User: The target is a PIN domain-containing protein from Microcystis: MTNTFICVDSSFIVRLTTVEPSVTMYSQLWQKWMTEENLVIAPTLLCYEVTNVFYRLKKAGQILETEAQTLLTEVLDLPIQFHGDHYLHYQAIEISQTLNLPATYDAHYLVLAQRFQANLYTSDKRLFNSVKSSLSWVHLVEV

The starting binder is a nanobody: DVQLQASGGGSVQAGGSLRLSCVASQNISHNSPLGWYRQVPGSQRERVALILGDITNYAGSVEGRFTISRDNAKNSIYLQMNNLKPEDSAVYYCRAFGRYDYWGQGTQVTVSS

Predicted complex (target, then binder):
């Protein structure tokens, strides 16, 4: 049995952990990947982005401080293999230049997925639309 | 770090039942799979059962005889093993899928004919 690498971004993970898990496409994909023993990967950037998202939700009064802490702990302990090697950053600049992206943050997800020949799943329409004509392995997940 | 303590193994005759327990040192997210594996000396560990939220998955050789369950209040997972056969004899390990692989120390199950 051959394992497949799956790349996810913070938009996917935030939806997975904050939206009702039993009936969403996010939870259905996650369940499939876990039962099929797929390996989920992401840049360490994901952790920084998720930390900020939960902090902002708490500040906005949309979740309690204890809820923000619980959600962050959940995300940090998910079976995600995080990558933050030196070369990832140089590759992110290169792909950003090639694709004429306005910034390099999304590019870290793109180059990591490319390195592992992984499909990238995102709920960020801006990311998806910016690369959909060039990168067939980027998939938009909608509610 | 998550630590797992497995227990409940023992010796039974074929057709008997056992219930294995595994206690985690901390709460495990419903998005993190938990499982039971078994190993016969000289072989690789094989997955017996997996639980993720409300979803369960079983090896074909145990389907219909084994049931995995979870008690979040006790940070525990269980494996109810019914209609045991001599080929079920093995060391059984619980596993939690997290940032790292977390394994219990194992519990011996021996089924005599």
């Amino acid at each position: 049995m051959t394992n497949t690498f799956i790349c996810v971004d913070s938009s996917f993970i935030v939806r997975l952990t904050t939206v009702e898990p039993s009936v969403t496409m996010y939870s259905q994909l996650w369940q499939k990947w876990m039962t099929e023993e797929n390996l989920v990967i992401a840049p360490t950037l994901l952790c920084y982005e998720v930390t900020n998202v939960f902090y902002r939700l708490k500040k906005a009064g949309q979740i309690l401080e204890t809820e923000a802490q619980t959600l962050l702990t959940e995300v940090l302990d998910l079976p995600i293999q995080f990558h933050g090697d030196h070369y990832l950053h140089y590759q992110a600049i290169e792909i950003s230049q090639t694709l004429n992206l306005p910034a390099t943050y999304d590019a870290h997800y793109l180059v990591l997925a490319q390195r592992f020949q992984a499909n990238l799943y995102t709920s960020d329409k801006r990311l998806f639309n910016s690369v959909k004509s060039s990168l067939s392995w980027v998939h938009l997940v909608e509610v | 770090d998550v630590q797992l303590q497995a227990s409940g193994g023992g010796s039974v005759q074929a057709g008997g039942s056992l219930r294995l327990s595994c206690v985690a040192s901390q709460n495990i997210s419903h998005n993190s799979p938990l499982g039971w594996y078994r190993q016969v000396p000289g072989s690789q560990r094989e997955r017996v059962a997996l639980i993720l939220g409300d979803i369960t998955n079983y090896a074909g050789s145990v389907e219909g005889r084994f049931t995995i369950s979870r008690d979040n209040a006790k940070n525990s997972i269980y494996l109810q093993m019914n209609n045991l056969k001599p080929e079920d004899s093995a060391v059984y390990y619980c596993r939690a899928f997290g940032r790292y692989d977390y394994w219990g120390q194992g519990t011996q199950v021996t089924v005599s004919s």

Where do they meet?

Expert: The target offers nonpolar Leu16, Trp30, Met34, Pro79 and Phe82 alongside acidic Glu37, Glu74 and Asp77. All three binder CDR loops make contact, as does framework Arg47. Every structure and outcome here is computed, with nothing measured. Numbering is sequential along each chain, not by an antibody scheme.

User: Taking the best design so far as the parent sequence, what does R99Y do?

Expert: In CDR3, Arg99 forms a backbone-to-backbone hydrogen bond with target Asp77 and rests against target Phe82. With tyrosine, the modelled interaction gets much weaker. No reliable pose emerges; a rigid ring may fit poorly where a flexible chain lay.

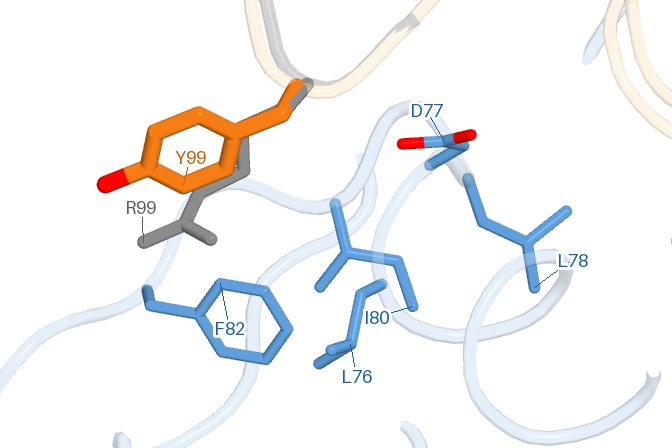
R99Y is shown with the old side chain gray, the new one orange, and target residues including Asp77 and Phe82 blue. These views use one predicted model apiece and draw its polar contacts as dashes; only those that persist from model to model count as bonds in the text.

User: What about F97L?

Expert: Phe97, also in CDR3, lies against target Pro79. This replacement greatly weakens the modelled interaction and leaves the pose uncertain. Aromatic rings stack well on proline, which leucine probably cannot match.

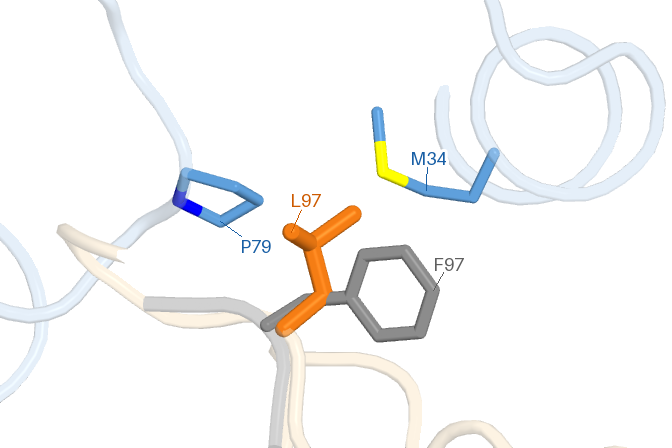
F97L is shown beside target Met34 and Pro79.

User: And N31L in CDR1?

Expert: Asn31 touches target Leu16 and hydrogen-bonds to target Glu74, with a backbone hydrogen bond to target Trp30. The modelled interaction becomes far weaker. The variant has no dependable placement, but the position may need a polar group.

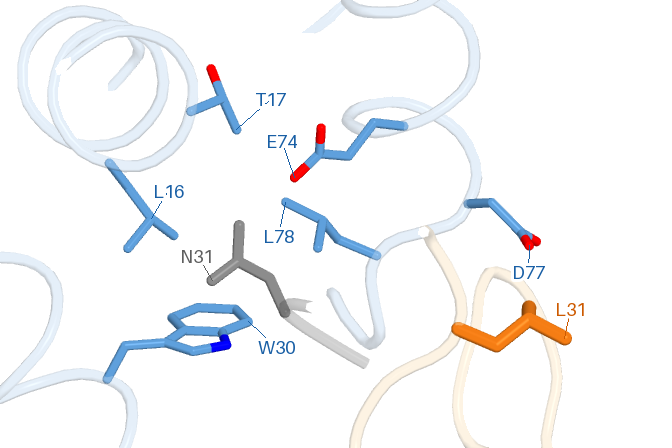
N31L is overlaid on the parent pose near target Leu16, Trp30 and Glu74.

User: How does S29R fare?

Expert: Ser29 in CDR1 sits against target Glu74 and hydrogen-bonds to it. Arginine makes the modelled interaction much weaker, with no trustworthy pose. Its charge complements glutamate, but it may be too long for this spot.

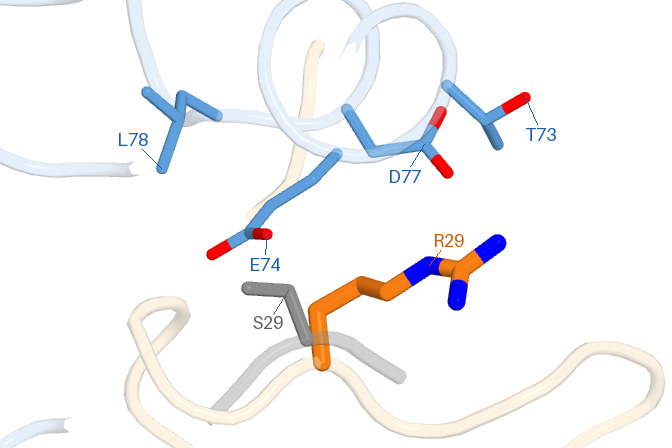
S29R appears with target Glu74 and Asp77.

User: What happens with N31D?

Expert: The parent's Asn31 contacts target Leu16, Trp30 and Glu74. The modelled interaction weakens sharply, and the pose is unresolved. Aspartate has a similar shape but loses the amide hydrogen-bond donor, and its charge may repel Glu74.

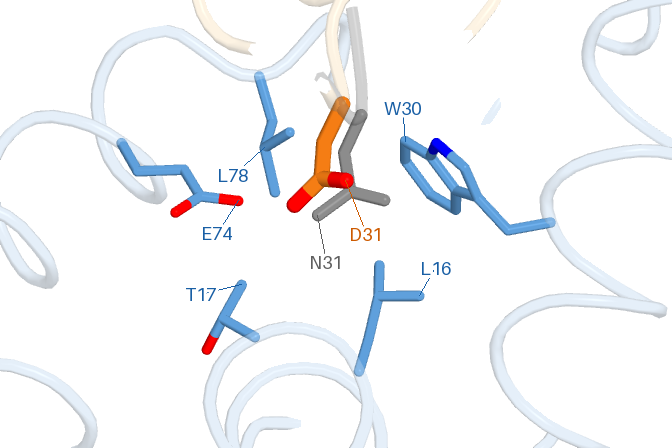
N31D is overlaid on the parent pose beside target Trp30 and Glu74.

User: And P33F?

Expert: Pro33 in CDR1 nestles against target Met34. This variant's modelled interaction is far weaker. No clear pose results; phenylalanine could crowd the contact or remove proline's restraint on the loop.

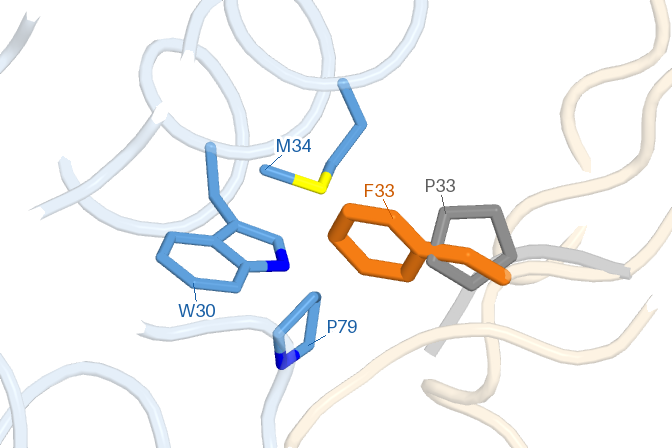
P33F is placed on the parent pose near target Trp30, Met34 and Pro79.

User: What does G98V do?

Expert: Gly98 in CDR3 only grazes target Asp77, Leu78 and Pro79. With valine, the modelled interaction gets much weaker and the binder's placement is uncertain. Branching next to the backbone may be hard to accommodate here.

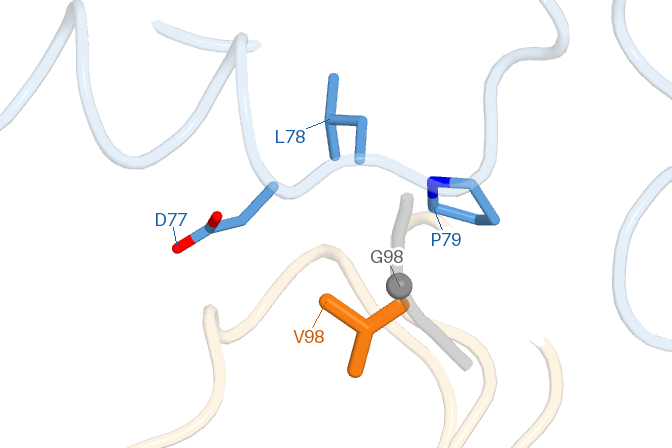
G98V is shown with target Asp77, Leu78 and Pro79.

User: How about S32V?

Expert: Ser32 in CDR1 also grazes target Asp77, Leu78 and Pro79. The modelled interaction gets stronger, and this variant becomes the parent sequence. Val32 only brushes Asp77 and Leu78, while binder Arg99 gains packing against Asp77. Binder Ser29 loses its hydrogen bond to target Glu74, and binder His30 and Asn31 stop packing against target Pro21 and Leu16, respectively. These contacts do not readily explain the gain.

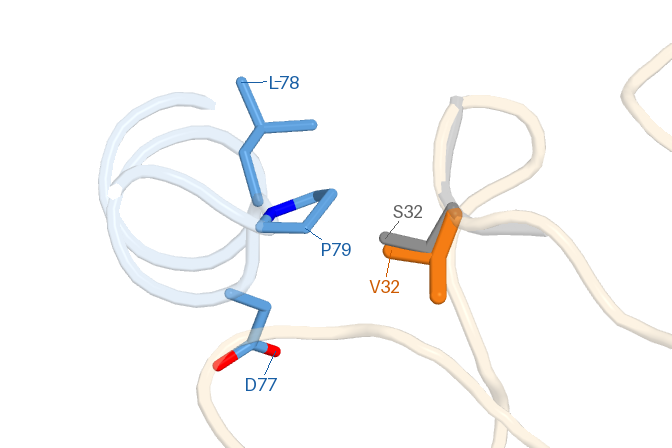
S32V is shown with target Asp77, Leu78 and Pro79.

User: With Val32 carried forward, what does L50V do?

Expert: Leu50 in CDR2 rests on target Thr35. The modelled interaction becomes much weaker. Val50 makes no steady contact, binder Asn57 leaves Thr35, and binder Arg47 loses both its hydrogen bond to the Thr35 backbone and its salt bridge to target Glu37. Binder Asn31 and Val32 gain packing against target Leu16 and Leu78, respectively, apparently without compensating. Leucine's reach may support this side of the interface.

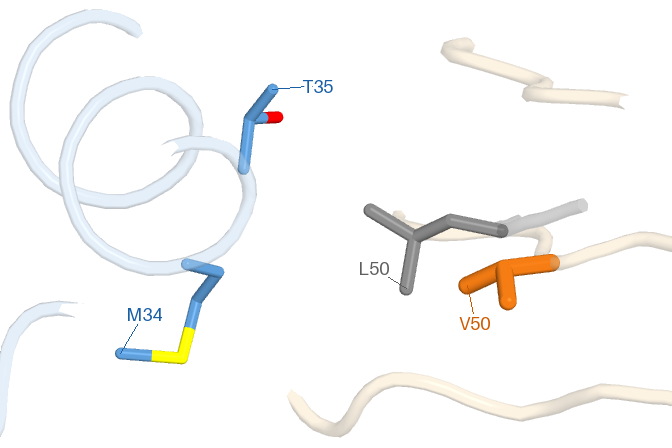
L50V appears beside target Met34 and Thr35.

User: And G98S?

Expert: Binder Gly98 still skims target Asp77, Leu78 and Pro79. The modelled interaction is essentially unchanged, so the parent sequence keeps glycine. Ser98 hydrogen-bonds to the Asp77 backbone, and binder Ser29 regains its bond to target Glu74. Serine seems small enough to fit, but the new bonds may merely replace bonds to water.

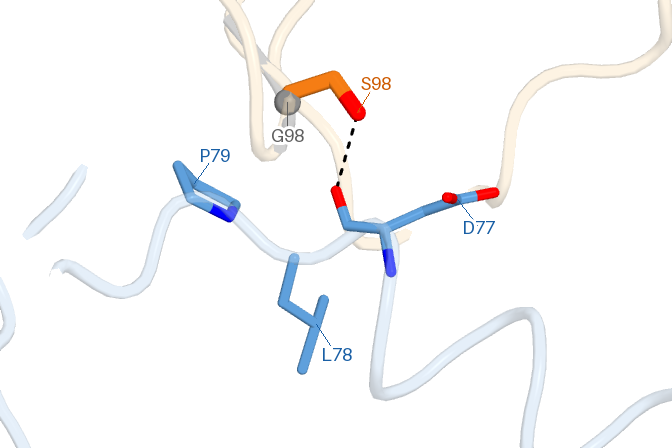
G98S appears beside target Asp77, Leu78 and Pro79.

User: What about P33I?

Expert: Binder Pro33 lies against target Met34. Isoleucine leaves the modelled interaction far weaker, without a reliable pose. As with phenylalanine, extra bulk or lost backbone rigidity could be responsible.

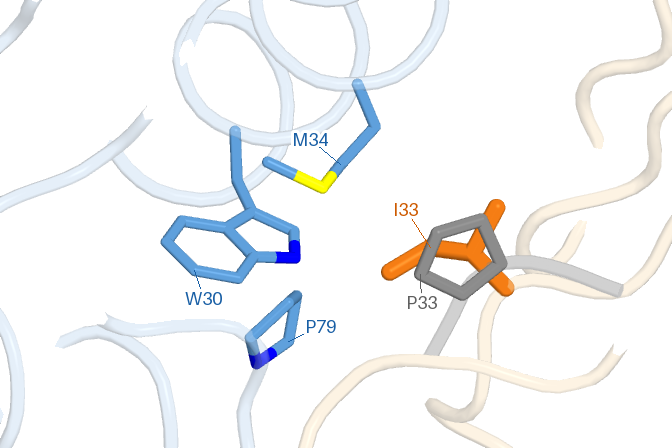
P33I is overlaid on the parent pose near target Trp30, Met34 and Pro79.

User: How does R99Y behave in this parent sequence?

Expert: Binder Arg99 now has both packing and a backbone hydrogen bond with target Asp77. Again the modelled interaction gets much weaker, and no convincing pose forms. The difficulty seems to lie with tyrosine, whether binder position 32 is serine or valine.

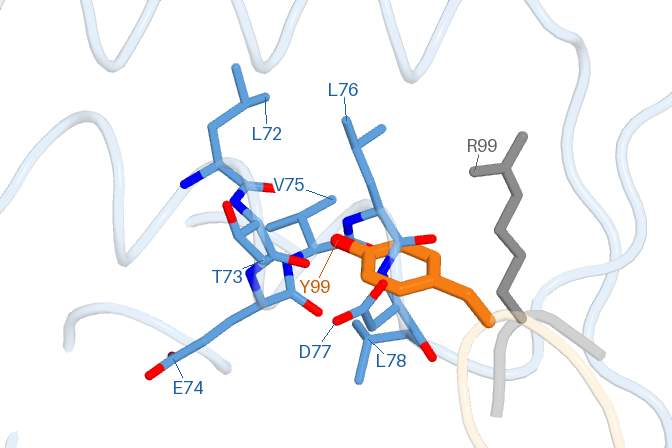
R99Y is overlaid on the parent pose near target Glu74, Leu76 and Asp77.

User: And L52R?

Expert: Leu52 in CDR2 sits against target Gln31 and Met34. The replacement greatly weakens the modelled interaction. The pose is uncertain, but a long, charged side chain probably suits the methionine surface poorly.

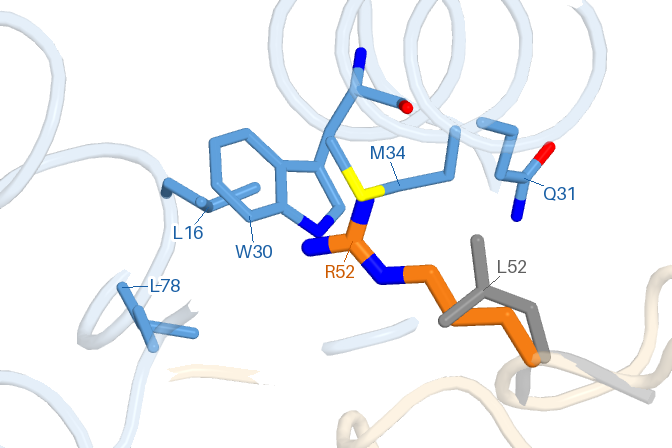
L52R is placed on the parent pose beside target Trp30, Gln31 and Met34.

User: What does F97W do?

Expert: Binder Phe97 contacts target Pro79. Tryptophan makes the modelled interaction stronger and joins Val32 in the parent sequence. Trp97 keeps Pro79 and also reaches target Met34 and Glu37. That glutamate gains a hydrogen bond from binder Tyr37 and a salt bridge from binder Arg95, while binder His30 returns to target Pro21. The broader ring likely covers more surface and may help those polar partners line up.

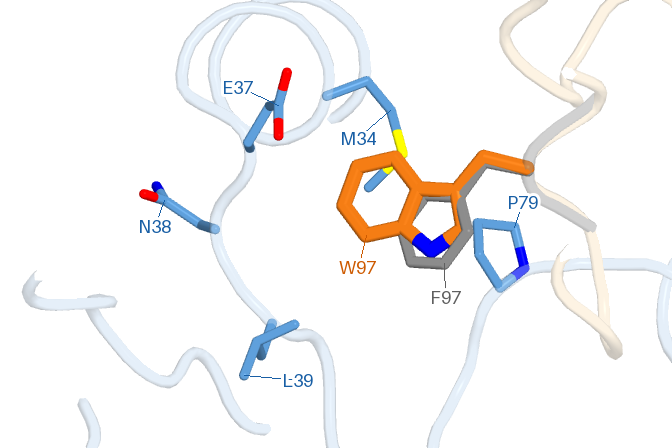
F97W is shown with target Met34, Glu37 and Pro79.

User: How about N31H?

Expert: Binder Asn31 now lies against target Leu16 and Trp30, with a backbone hydrogen bond to the latter. The modelled interaction stays about the same, and the parent sequence retains asparagine. His31 keeps that bond and the Leu16 contact, trading packing against Trp30 for target Leu78. A polar, largely neutral residue seems acceptable, though leucine and aspartate were assessed in a different parent.

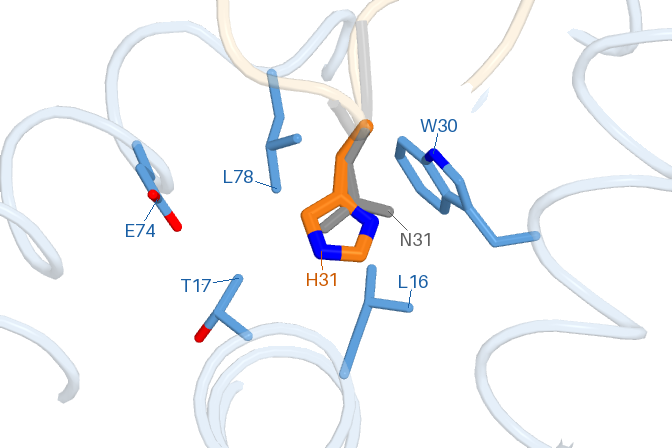
N31H appears with target Leu16, Trp30 and Leu78.

User: And R99I?

Expert: Binder Arg99 touches target Asp77 and Phe82 and has its backbone bond to Asp77. With isoleucine, the modelled interaction gets weaker. Ile99 preserves all those contacts, although binder His30 loses target Pro21. The local contacts do not explain the drop; arginine's charge may help near this acidic surface, something tyrosine also lacks.

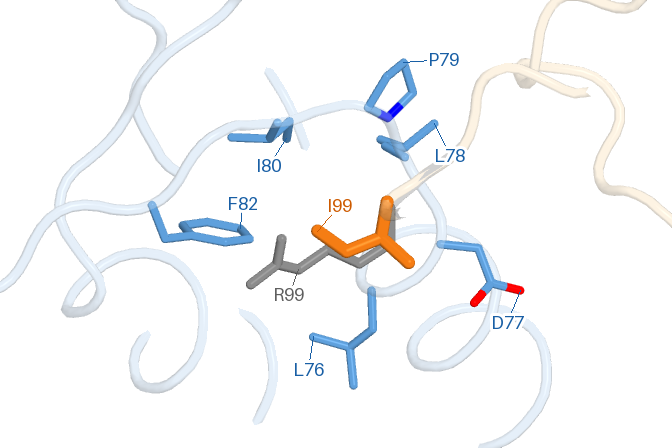
R99I is shown beside target Asp77 and Phe82.

User: What does L50V do with Trp97 present?

Expert: Here binder Leu50 only brushes target Met34 and Thr35. The modelled interaction is much weaker once more, this time with no dependable pose. Such light contact suggests that leucine matters by supporting neighbouring binder residues.

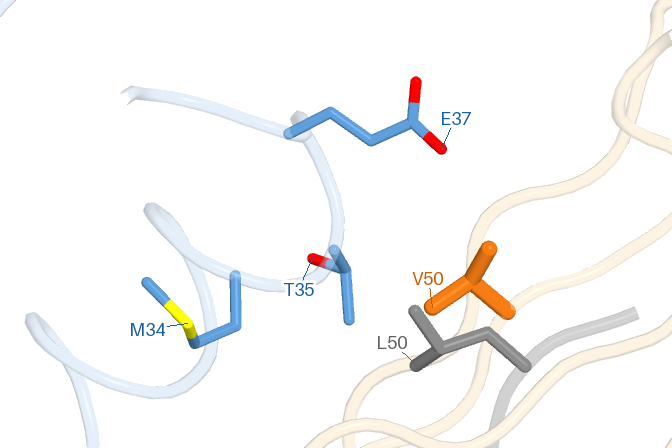
L50V is shown with target Met34, Thr35 and Glu37.

User: And L52H?

Expert: Binder Leu52 still rests against target Gln31 and Met34. The modelled interaction weakens greatly. His52 touches the same pair, while binder His30 loses target Pro21. Together with the arginine variant, this suggests that the contact needs a nonpolar side chain.

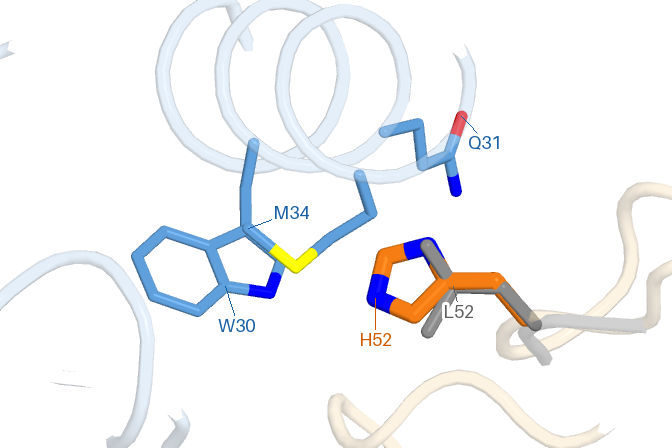
L52H appears beside target Trp30, Gln31 and Met34.

User: Which design is best overall?

Expert: S32V+F97W, whose modelled interaction is much stronger than the starting binder's, with a confidently predicted interface: DVQLQASGGGSVQAGGSLRLSCVASQNISHNVPLGWYRQVPGSQRERVALILGDITNYAGSVEGRFTISRDNAKNSIYLQMNNLKPEDSAVYYCRAWGRYDYWGQGTQVTVSS

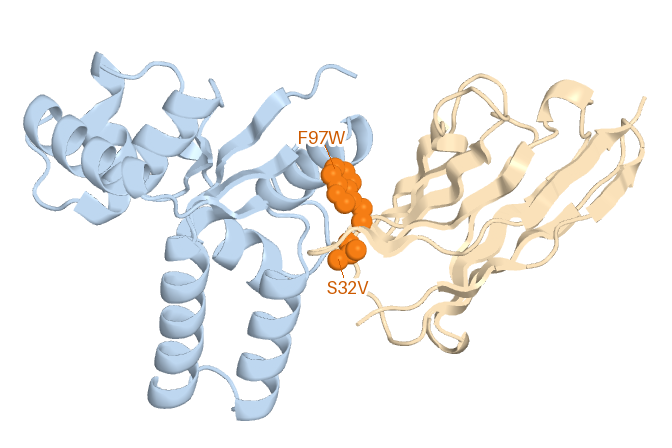
The final complex shows the target in pale blue and the binder in pale orange, with the S32V+F97W side chains as orange spheres.

User: What does this target want from a binder?

Expert: The predictions favor nonpolar packing around target Met34 and Pro79, supplied by a broad aromatic ring at binder position 97, compact Pro33 and aliphatic Leu52. They also favor binder Val32 and Leu50, despite their light direct contact.

Polar contacts surround that patch. Binder Tyr37, Arg47 and Arg95 engage target Glu37, though no replacement tests them individually. Binder position 99 does best with flexible, positive arginine beside target Asp77 and Phe82, and position 31 with asparagine or histidine near target Leu16 and Trp30.

In the binder, the predictions argue against leucine or aspartate at 31, arginine at 29, bulky residues at 33, shortening Leu50, polar or charged residues at 52, and losing the ring at 97 or the arginine at 99. Position 98 is best kept as small as glycine or serine.